# Designing an antibody against a PemK/MazF family toxin

The target is a type II toxin-antitoxin system PemK/MazF family toxin from the PVC group: MPRANPGEVWIVDLGLAAKVRPCLILGDYPKDDELALVIIVPHTTAVRNNRWEVSIPKTFLKTGVFHLQQLQAVPVVRLQRRIGELTEEELRLVRSKLSELLHLAPPAT

The starting antibody Fv, numbered sequentially along each chain, is: VH: EVQLVESGGGLVQPGGSLRLSCAASEFTLSSYYMSWVRQAPGKGLEWVSVIYTRGDTDYADSVKGRFTISRDNSKNTLYLQMNSLRAEDTGVYYCAREQLPSLFYWGQGTLVTVSS VL: DIQMTQSPSSLSASVGDRVTITCQASQDIDEYLNWYQQKPGKAPKLLIFDADTLQTGVPSRFSASGSGTDFTFTISSLQPEDIATYYCHQAFHNFQTFGQGTRLEIK

In silico complex, binder last:
Amino acid sequence: MPRANPGEVWIVDLGLAAKVRPCLILGDYPKDDELALVIIVPHTTAVRNNRWEVSIPKTFLKTGVFHLQQLQAVPVVRLQRRIGELTEEELRLVRSKLSELLHLAPPAT
Amino acid sequence: EVQLVESGGGLVQPGGSLRLSCAASEFTLSSYYMSWVRQAPGKGLEWVSVIYTRGDTDYADSVKGRFTISRDNSKNTLYLQMNSLRAEDTGVYYCAREQLPSLFYWGQGTLVTVSS
Amino acid sequence: DIQMTQSPSSLSASVGDRVTITCQASQDIDEYLNWYQQKPGKAPKLLIFDADTLQTGVPSRFSASGSGTDFTFTISSLQPEDIATYYCHQAFHNFQTFGQGTRLEIK
Repeated sequence: MPRANPGEVWIVDLGLAAKVRPCLILGDYPKDDELALVIIVPHTTAVRNNRWEVSIPKTFLKTGVFHLQQLQAVPVVRLQRRIGELTEEELRLVRSKLSELLHLAPPAT
Repeated sequence: EVQLVESGGGLVQPGGSLRLSCAASEFTLSSYYMSWVRQAPGKGLEWVSVIYTRGDTDYADSVKGRFTISRDNSKNTLYLQMNSLRAEDTGVYYCAREQLPSLFYWGQGTLVTVSS
Repeated sequence: DIQMTQSPSSLSASVGDRVTITCQASQDIDEYLNWYQQKPGKAPKLLIFDADTLQTGVPSRFSASGSGTDFTFTISSLQPEDIATYYCHQAFHNFQTFGQGTRLEIK
């Protein structure tokens, strides 16, 4: 199975009933000496219009948002299929909102 | 209209090699995930390989190590290099373009026959 | 690998009949299932994606449903041009798989 790279969107089995979701890969794929976890943000069609929802239209996604409050680590074995990727600009937008959510310094533009 | 045209099929001995081509028109091939799918005579469809937009690849276990998918972006052409061919590799080979994790556009296929 | 099992393997029906084909996945694939039509000597054609969504230009007599492991494909009123082999396809996992096919004939 190819390694997942930051900025890619994968089908991920989140381990809850009926919770298979497209997820944005945010972290590096783990090295052999690291935990077998990857950091993701799920995409959802259940839009609530709050400040932590980021809309990035793509042909491979249903209309919806990346839900930043659901930022989480998942086991790499839960990654099922790569279905697309964000542009550098789109990924920068998500990272900027995540930095705000987590009270981190803003990423460089 | 989107078109995919396969070529390069033919008769080959077991252990031999062939290179299949798929010429794409009306779209930029490197902007989409591209797959090969094969069908043995009288049998069902079998996915063979994919090349992603970044150029990395995946293969079915039955062909891994023997087949190589590639592309030439300047010719807008997809390739399948098939080495160490076996009788069970006989079939029609289709190239297909992925759209919304489905194989929407298909070529008409090229026949590969592996026989003594 | 995710195995996809179609039933029946072949089917004869009359023009105007309702036709039902089923597909079962060996594991939960949510709604990542597609249906293709292949006429003799032709390439497959996508009819339905995401388990239940008709591709543009596909006649409304075609429909499908299902989620998880059990999926159903229906032709509400069979037409002569529907003679084909029908395949389900899981797009859930990188190593994609197809059902073995259902050959449909007109009586």

All structures and binding effects here are computed predictions, not measurements.

## The heavy and light contact loops

What verdict would you give heavy Tyr52→Ser + heavy Arg54→Glu + light Phe92→Leu? Tyr52 rests on target Arg82, Arg54 salt-bridges target Glu8 and Glu85, and Phe92 covers target Ile11, Val20 and Gln80. Unfavourable: predicted binding falls sharply, and no reliable pose emerges. Placing an acid beside two glutamates may repel them, but the three mutations cannot be separated.

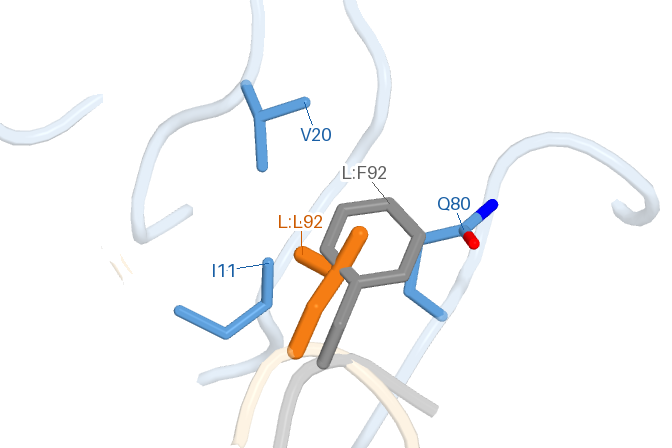
Light Phe92→Leu beside target Ile11, Val20 and Gln80, with the old side chain gray, the new orange and the target blue. Only one of the repeated predictions is pictured each time, with dashes for its possible hydrogen bonds; only those that persist from model to model count as bonds in the text.

Light Tyr32 lies against target Ile11, so is Tyr32→Phe harmful or helpful? Harmful, the prediction says. The ring still meets Ile11, so the contacts leave the hydroxyl's apparent value unexplained.

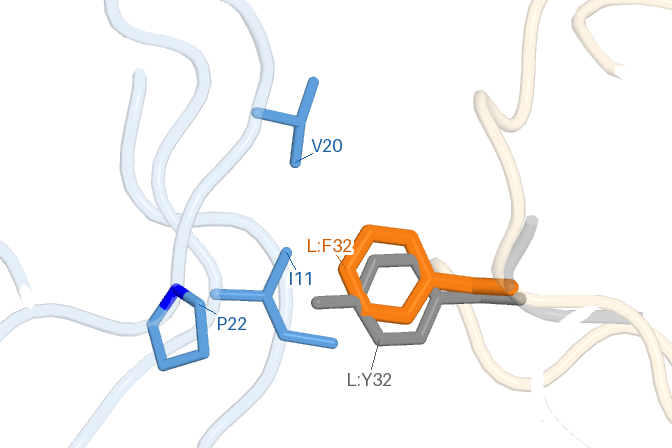
Light Tyr32→Phe with target Ile11, Val20 and Pro22.

Heavy Asp58 touches target Pro2, while light Tyr32 and Phe92 share target Ile11. Should we expect heavy Asp58→His + light Tyr32→Lys + light Phe92→Leu to boost binding? No, expect a steep decline, with no dependable pose. Removing both rings from a hydrophobic patch is one plausible cause.

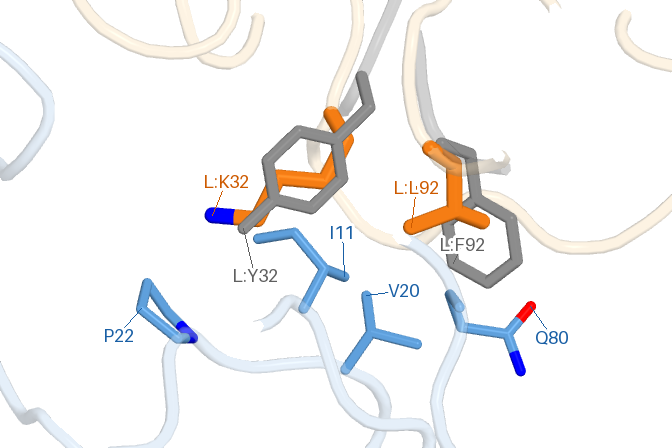
Light Phe92→Leu and Tyr32→Lys with target Ile11, Val20, Pro22 and Gln80.

Heavy Glu98 salt-bridges target Arg81, light Phe92 covers the Ile11 patch, and light Phe95 has no steady contact. Is it true that heavy Glu98→Gln + light Phe92→Asn + light Phe95→Leu would impair recognition? True: predicted recognition suffers badly, and placement becomes uncertain. Losing a charge pair and an aromatic contact could both matter.

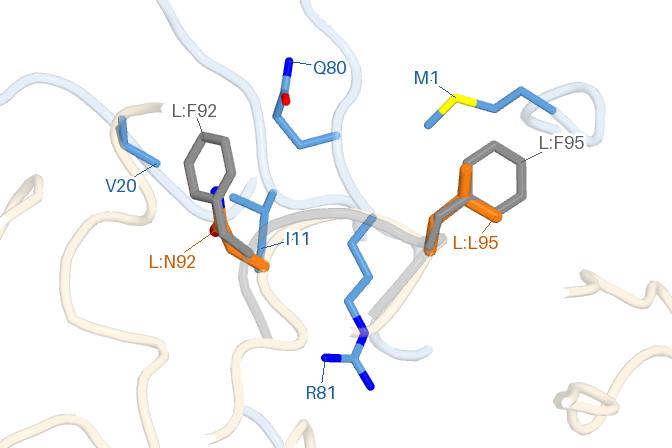
Light Phe92→Asn and Phe95→Leu, overlaid on the earlier pose, with target Met1, Ile11, Val20, Gln80 and Arg81.

Heavy Tyr33 meets target Arg82 and Ile83, heavy Asp58 meets target Pro2, and light His93 meets target Met1 and Gln80. Would heavy Tyr33→Asp + heavy Asp58→Phe + light His93→Asn leave binding intact, or change it? Change it, much for the worse in the model, which finds no convincing pose. A small acid probably replaces the ring poorly against Ile83, though its companions may share the blame.

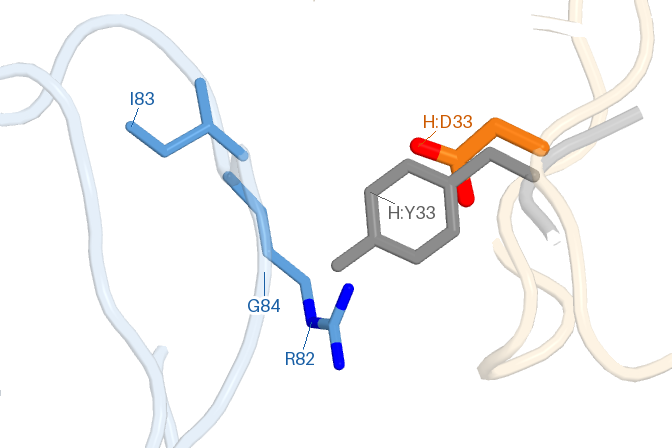
Heavy Tyr33→Asp with target Arg82, Ile83 and Gly84.

What verdict would you give heavy Tyr52→Gln alone, replacing the ring on target Arg82? Unfavourable: predicted binding drops steeply, and the pose is unresolved. An aromatic face can support arginine's flat, charged tip, which a flexible amide probably does less well.

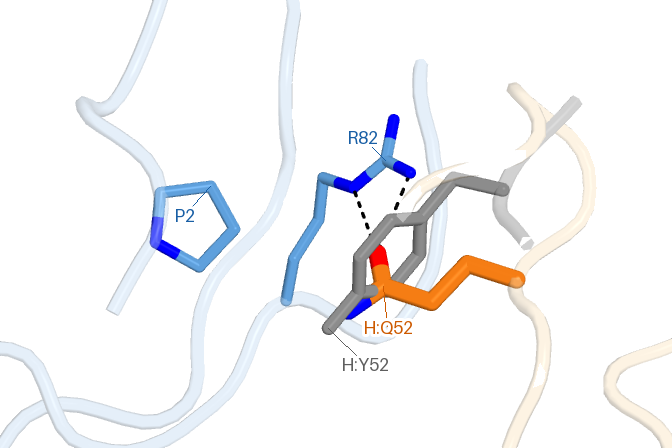
Heavy Tyr52→Gln with target Pro2 and Arg82.

Is light Phe92→Tyr, on target Ile11, Val20 and Gln80, harmful or helpful? Helpful, by prediction, and this variant replaces the start as the incumbent, the best design so far. All three contacts persist, and heavy Tyr33 now also reaches target Gly84. The hydroxyl may suit the patch's polar rim, although it shows no new hydrogen bond.

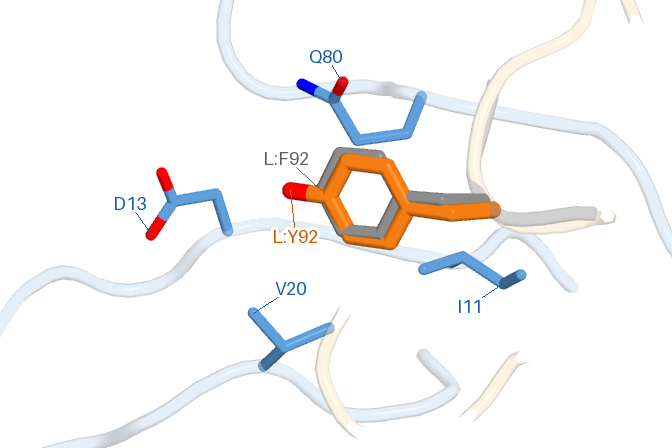
Light Phe92→Tyr with target Ile11, Asp13, Val20 and Gln80.

## Charged and polar patches on the target

In the incumbent, heavy Arg54 touches target Asn5 and salt-bridges target Glu8. Should we expect Arg54→Tyr to boost binding? No, a large decline is predicted, without a trustworthy pose. A neutral ring presumably cannot replace a positive charge at this acidic spot.

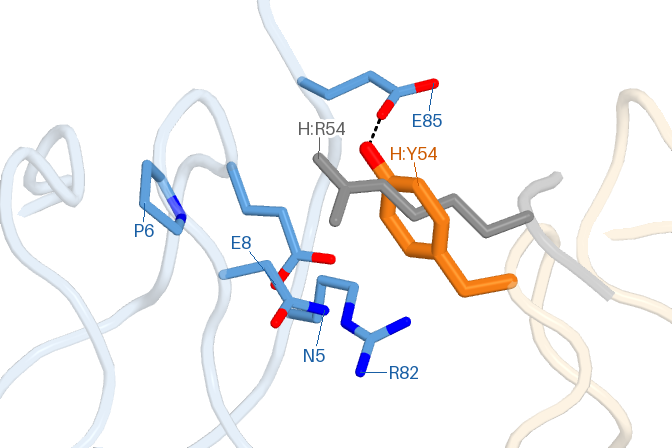
Heavy Arg54→Tyr with target Asn5, Pro6, Glu8, Arg82 and Glu85.

Light Gln96 lies against target Arg81. Is it true that Gln96→Tyr would impair recognition? True, and severely in the prediction, which settles on no clear pose. The bulkier ring may crowd Arg81, the partner of heavy Glu98.

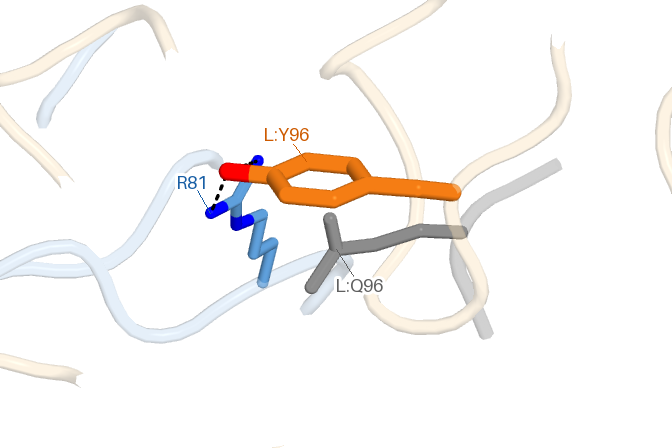
Light Gln96→Tyr with target Arg81.

Heavy Arg54 pairs with target Glu8, light Tyr92 covers the Ile11 patch, and light His93 touches target Gln80. Would heavy Arg54→Lys + light Tyr92→Phe + light His93→Ser leave binding intact, or change it? Change it, for the worse, as computed. Lys54 bridges target Glu8 and Glu85 and Phe92 keeps the packing, but Ser93 only grazes target Gln80 and Arg81, and heavy Tyr33 loses a hydrogen bond to Glu85. Undoing the earlier gain at light 92 probably contributes.

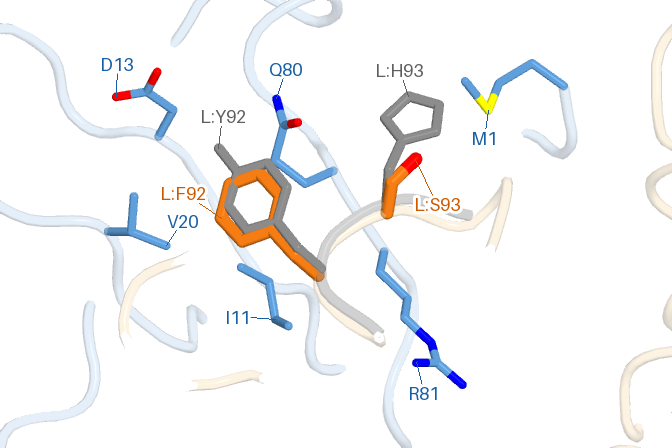
Light Tyr92→Phe and His93→Ser with target Met1, Ile11, Asp13, Val20, Gln80 and Arg81.

## Along the target strand from Gln80 to Glu85

Heavy Tyr33 spans target Arg82 to Glu85, hydrogen-bonding to Glu85 and the Gly84 backbone. Heavy Thr57 has no steady contact, and light His93 touches target Gln80. What verdict would you give heavy Tyr33→Phe + heavy Thr57→Ser + light His93→Val? Favourable: predicted binding rises, and all three enter the incumbent.

Phe33 loses the hydrogen bonds but still covers target Arg82 to Gly84, Ser57 makes no steady contact, and Val93 only brushes target Gln80 and Arg81. Heavy Arg54 regains target Glu85, and heavy Tyr32 and Gln99 reach target Thr59, while a few contacts lapse, including light Glu31's salt bridge to target Lys62. The antibody may sit slightly differently, but no single mutation can take the credit.

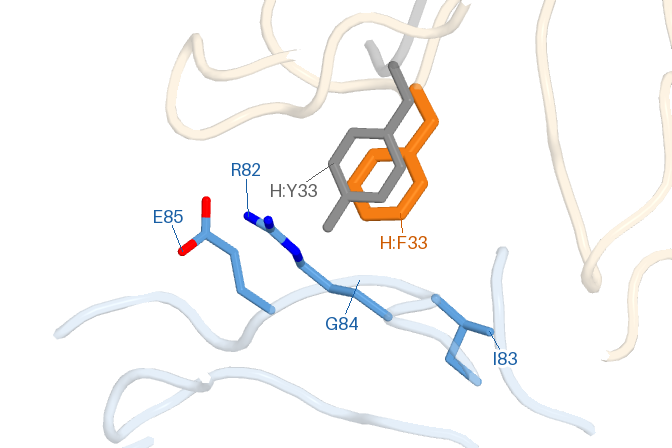
Heavy Tyr33→Phe with target Arg82, Ile83, Gly84 and Glu85.

Heavy Thr53 hydrogen-bonds to target Glu85, so is Thr53→Tyr harmful or helpful? Harmful, in the model. The ring reaches target Phe60, Gly84 and Glu85, but the hydrogen bond disappears and heavy Arg54 loses packing against target Asn5 and Glu8. The extra bulk seems to disturb its neighbour.

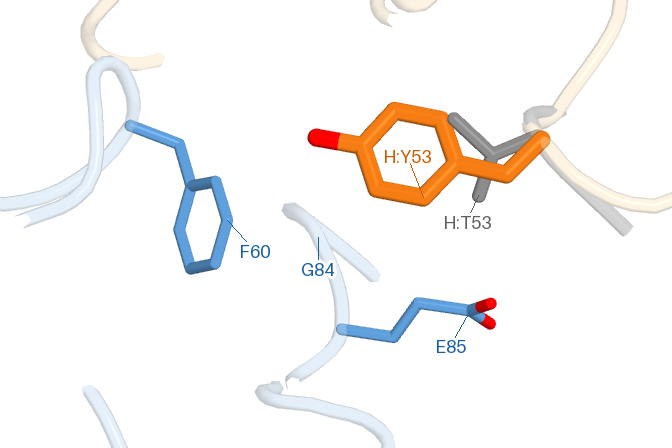
Heavy Thr53→Tyr with target Phe60, Gly84 and Glu85.

Should we expect heavy Tyr52→Leu, again at target Arg82, to boost binding? No, expect a decline. Leucine keeps that contact, while heavy Arg54 leaves target Asn5. Taken with the larger loss for glutamine, this suggests that hydrophobic bulk only partly substitutes for the ring.

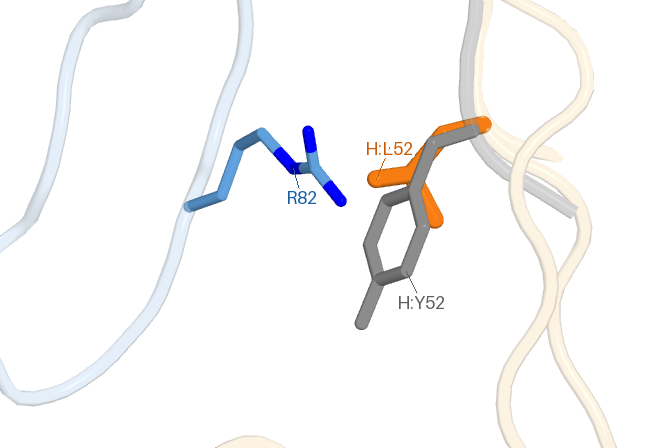
Heavy Tyr52→Leu with target Arg82.

Light Asn94 now only skims target Pro2, Gln80, Arg81 and Arg82. Is it true that Asn94→Gln would impair recognition? Not true: predicted recognition improves, and this variant becomes the incumbent. The longer amide lightly touches the same residues except Arg82, so the contacts do not explain the gain.

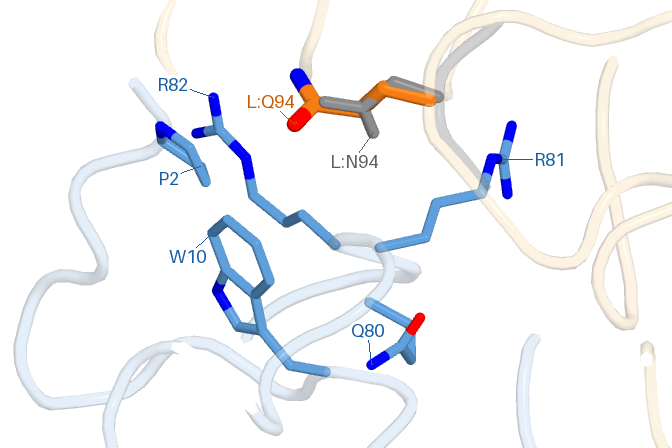
Light Asn94→Gln with target Pro2, Trp10, Gln80, Arg81 and Arg82.

Heavy Asp56 salt-bridges target Arg82. Would Asp56→Tyr leave binding intact, or change it? Change it, for the worse, by prediction. Tyrosine hydrogen-bonds to target Asn5 instead, and heavy Leu100 loses contact with target Lys62. The neutral bond seems a poor exchange for the charge pair.

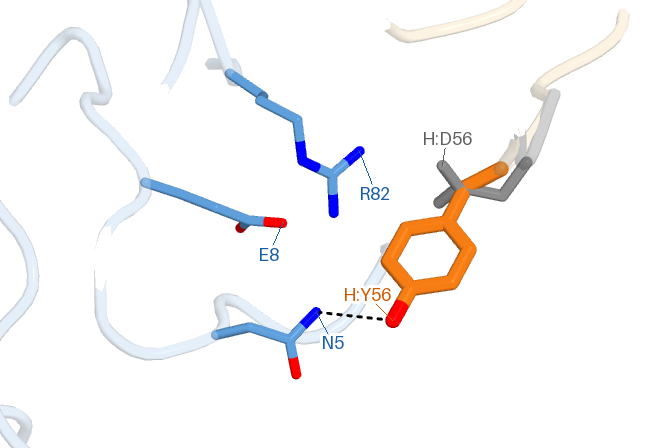
Heavy Asp56→Tyr with target Asn5, Glu8 and Arg82.

## The light chain's first loop

What verdict would you give light Leu33→Val, where leucine has no steady target contact? Neutral: predicted binding is about flat, and the incumbent stays. Valine makes no steady contact either, which likely explains the indifference.

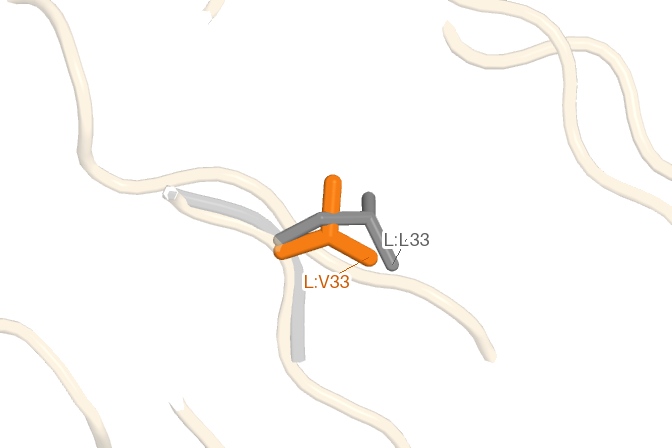
Light Leu33→Val, with no target residue close enough to draw.

## What the target wants

The best design carries heavy Tyr33→Phe + Thr57→Ser and light Phe92→Tyr + His93→Val + Asn94→Gln: VH: EVQLVESGGGLVQPGGSLRLSCAASEFTLSSYFMSWVRQAPGKGLEWVSVIYTRGDSDYADSVKGRFTISRDNSKNTLYLQMNSLRAEDTGVYYCAREQLPSLFYWGQGTLVTVSS VL: DIQMTQSPSSLSASVGDRVTITCQASQDIDEYLNWYQQKPGKAPKLLIFDADTLQTGVPSRFSASGSGTDFTFTISSLQPEDIATYYCHQAYVQFQTFGQGTRLEIK

It is predicted to bind far better than the start, with moderate confidence in the modelled interface.

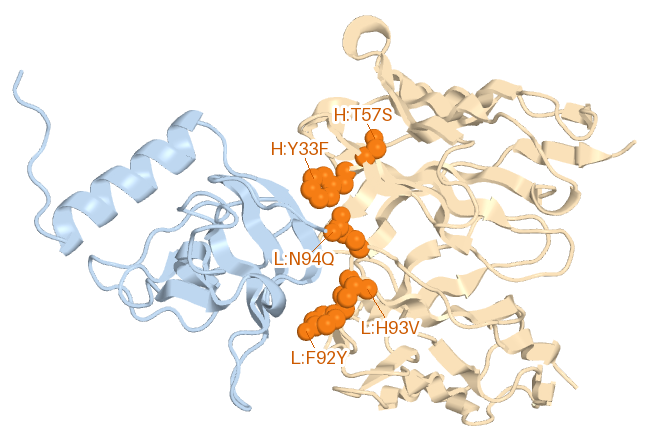
The final complex, with the target pale blue, the antibody pale orange and side chains that differ from the start as orange spheres.

The predictions favour rings against the target's strands: tyrosine at light 32 and 92 on the Ile11 patch, tyrosine at heavy 52 on Arg82, and phenylalanine at heavy 33 along Arg82 to Gly84, though that mutation is never tested alone. They also favour complementary charges, with heavy Arg54 facing target Glu8 and Glu85, heavy Asp56 facing Arg82 and heavy Glu98 facing Arg81. Heavy 53 suits a small hydrogen-bonding side chain, and light 94 prefers glutamine to asparagine. In the final model, heavy Tyr32, Gln99 and Leu100 and light Asp50 also hold the target's Thr59 to Lys62 loop, although none is varied.

The predictions argue against removing those rings, giving up the salt bridges, or putting bulky tyrosine at heavy 53 or light 96.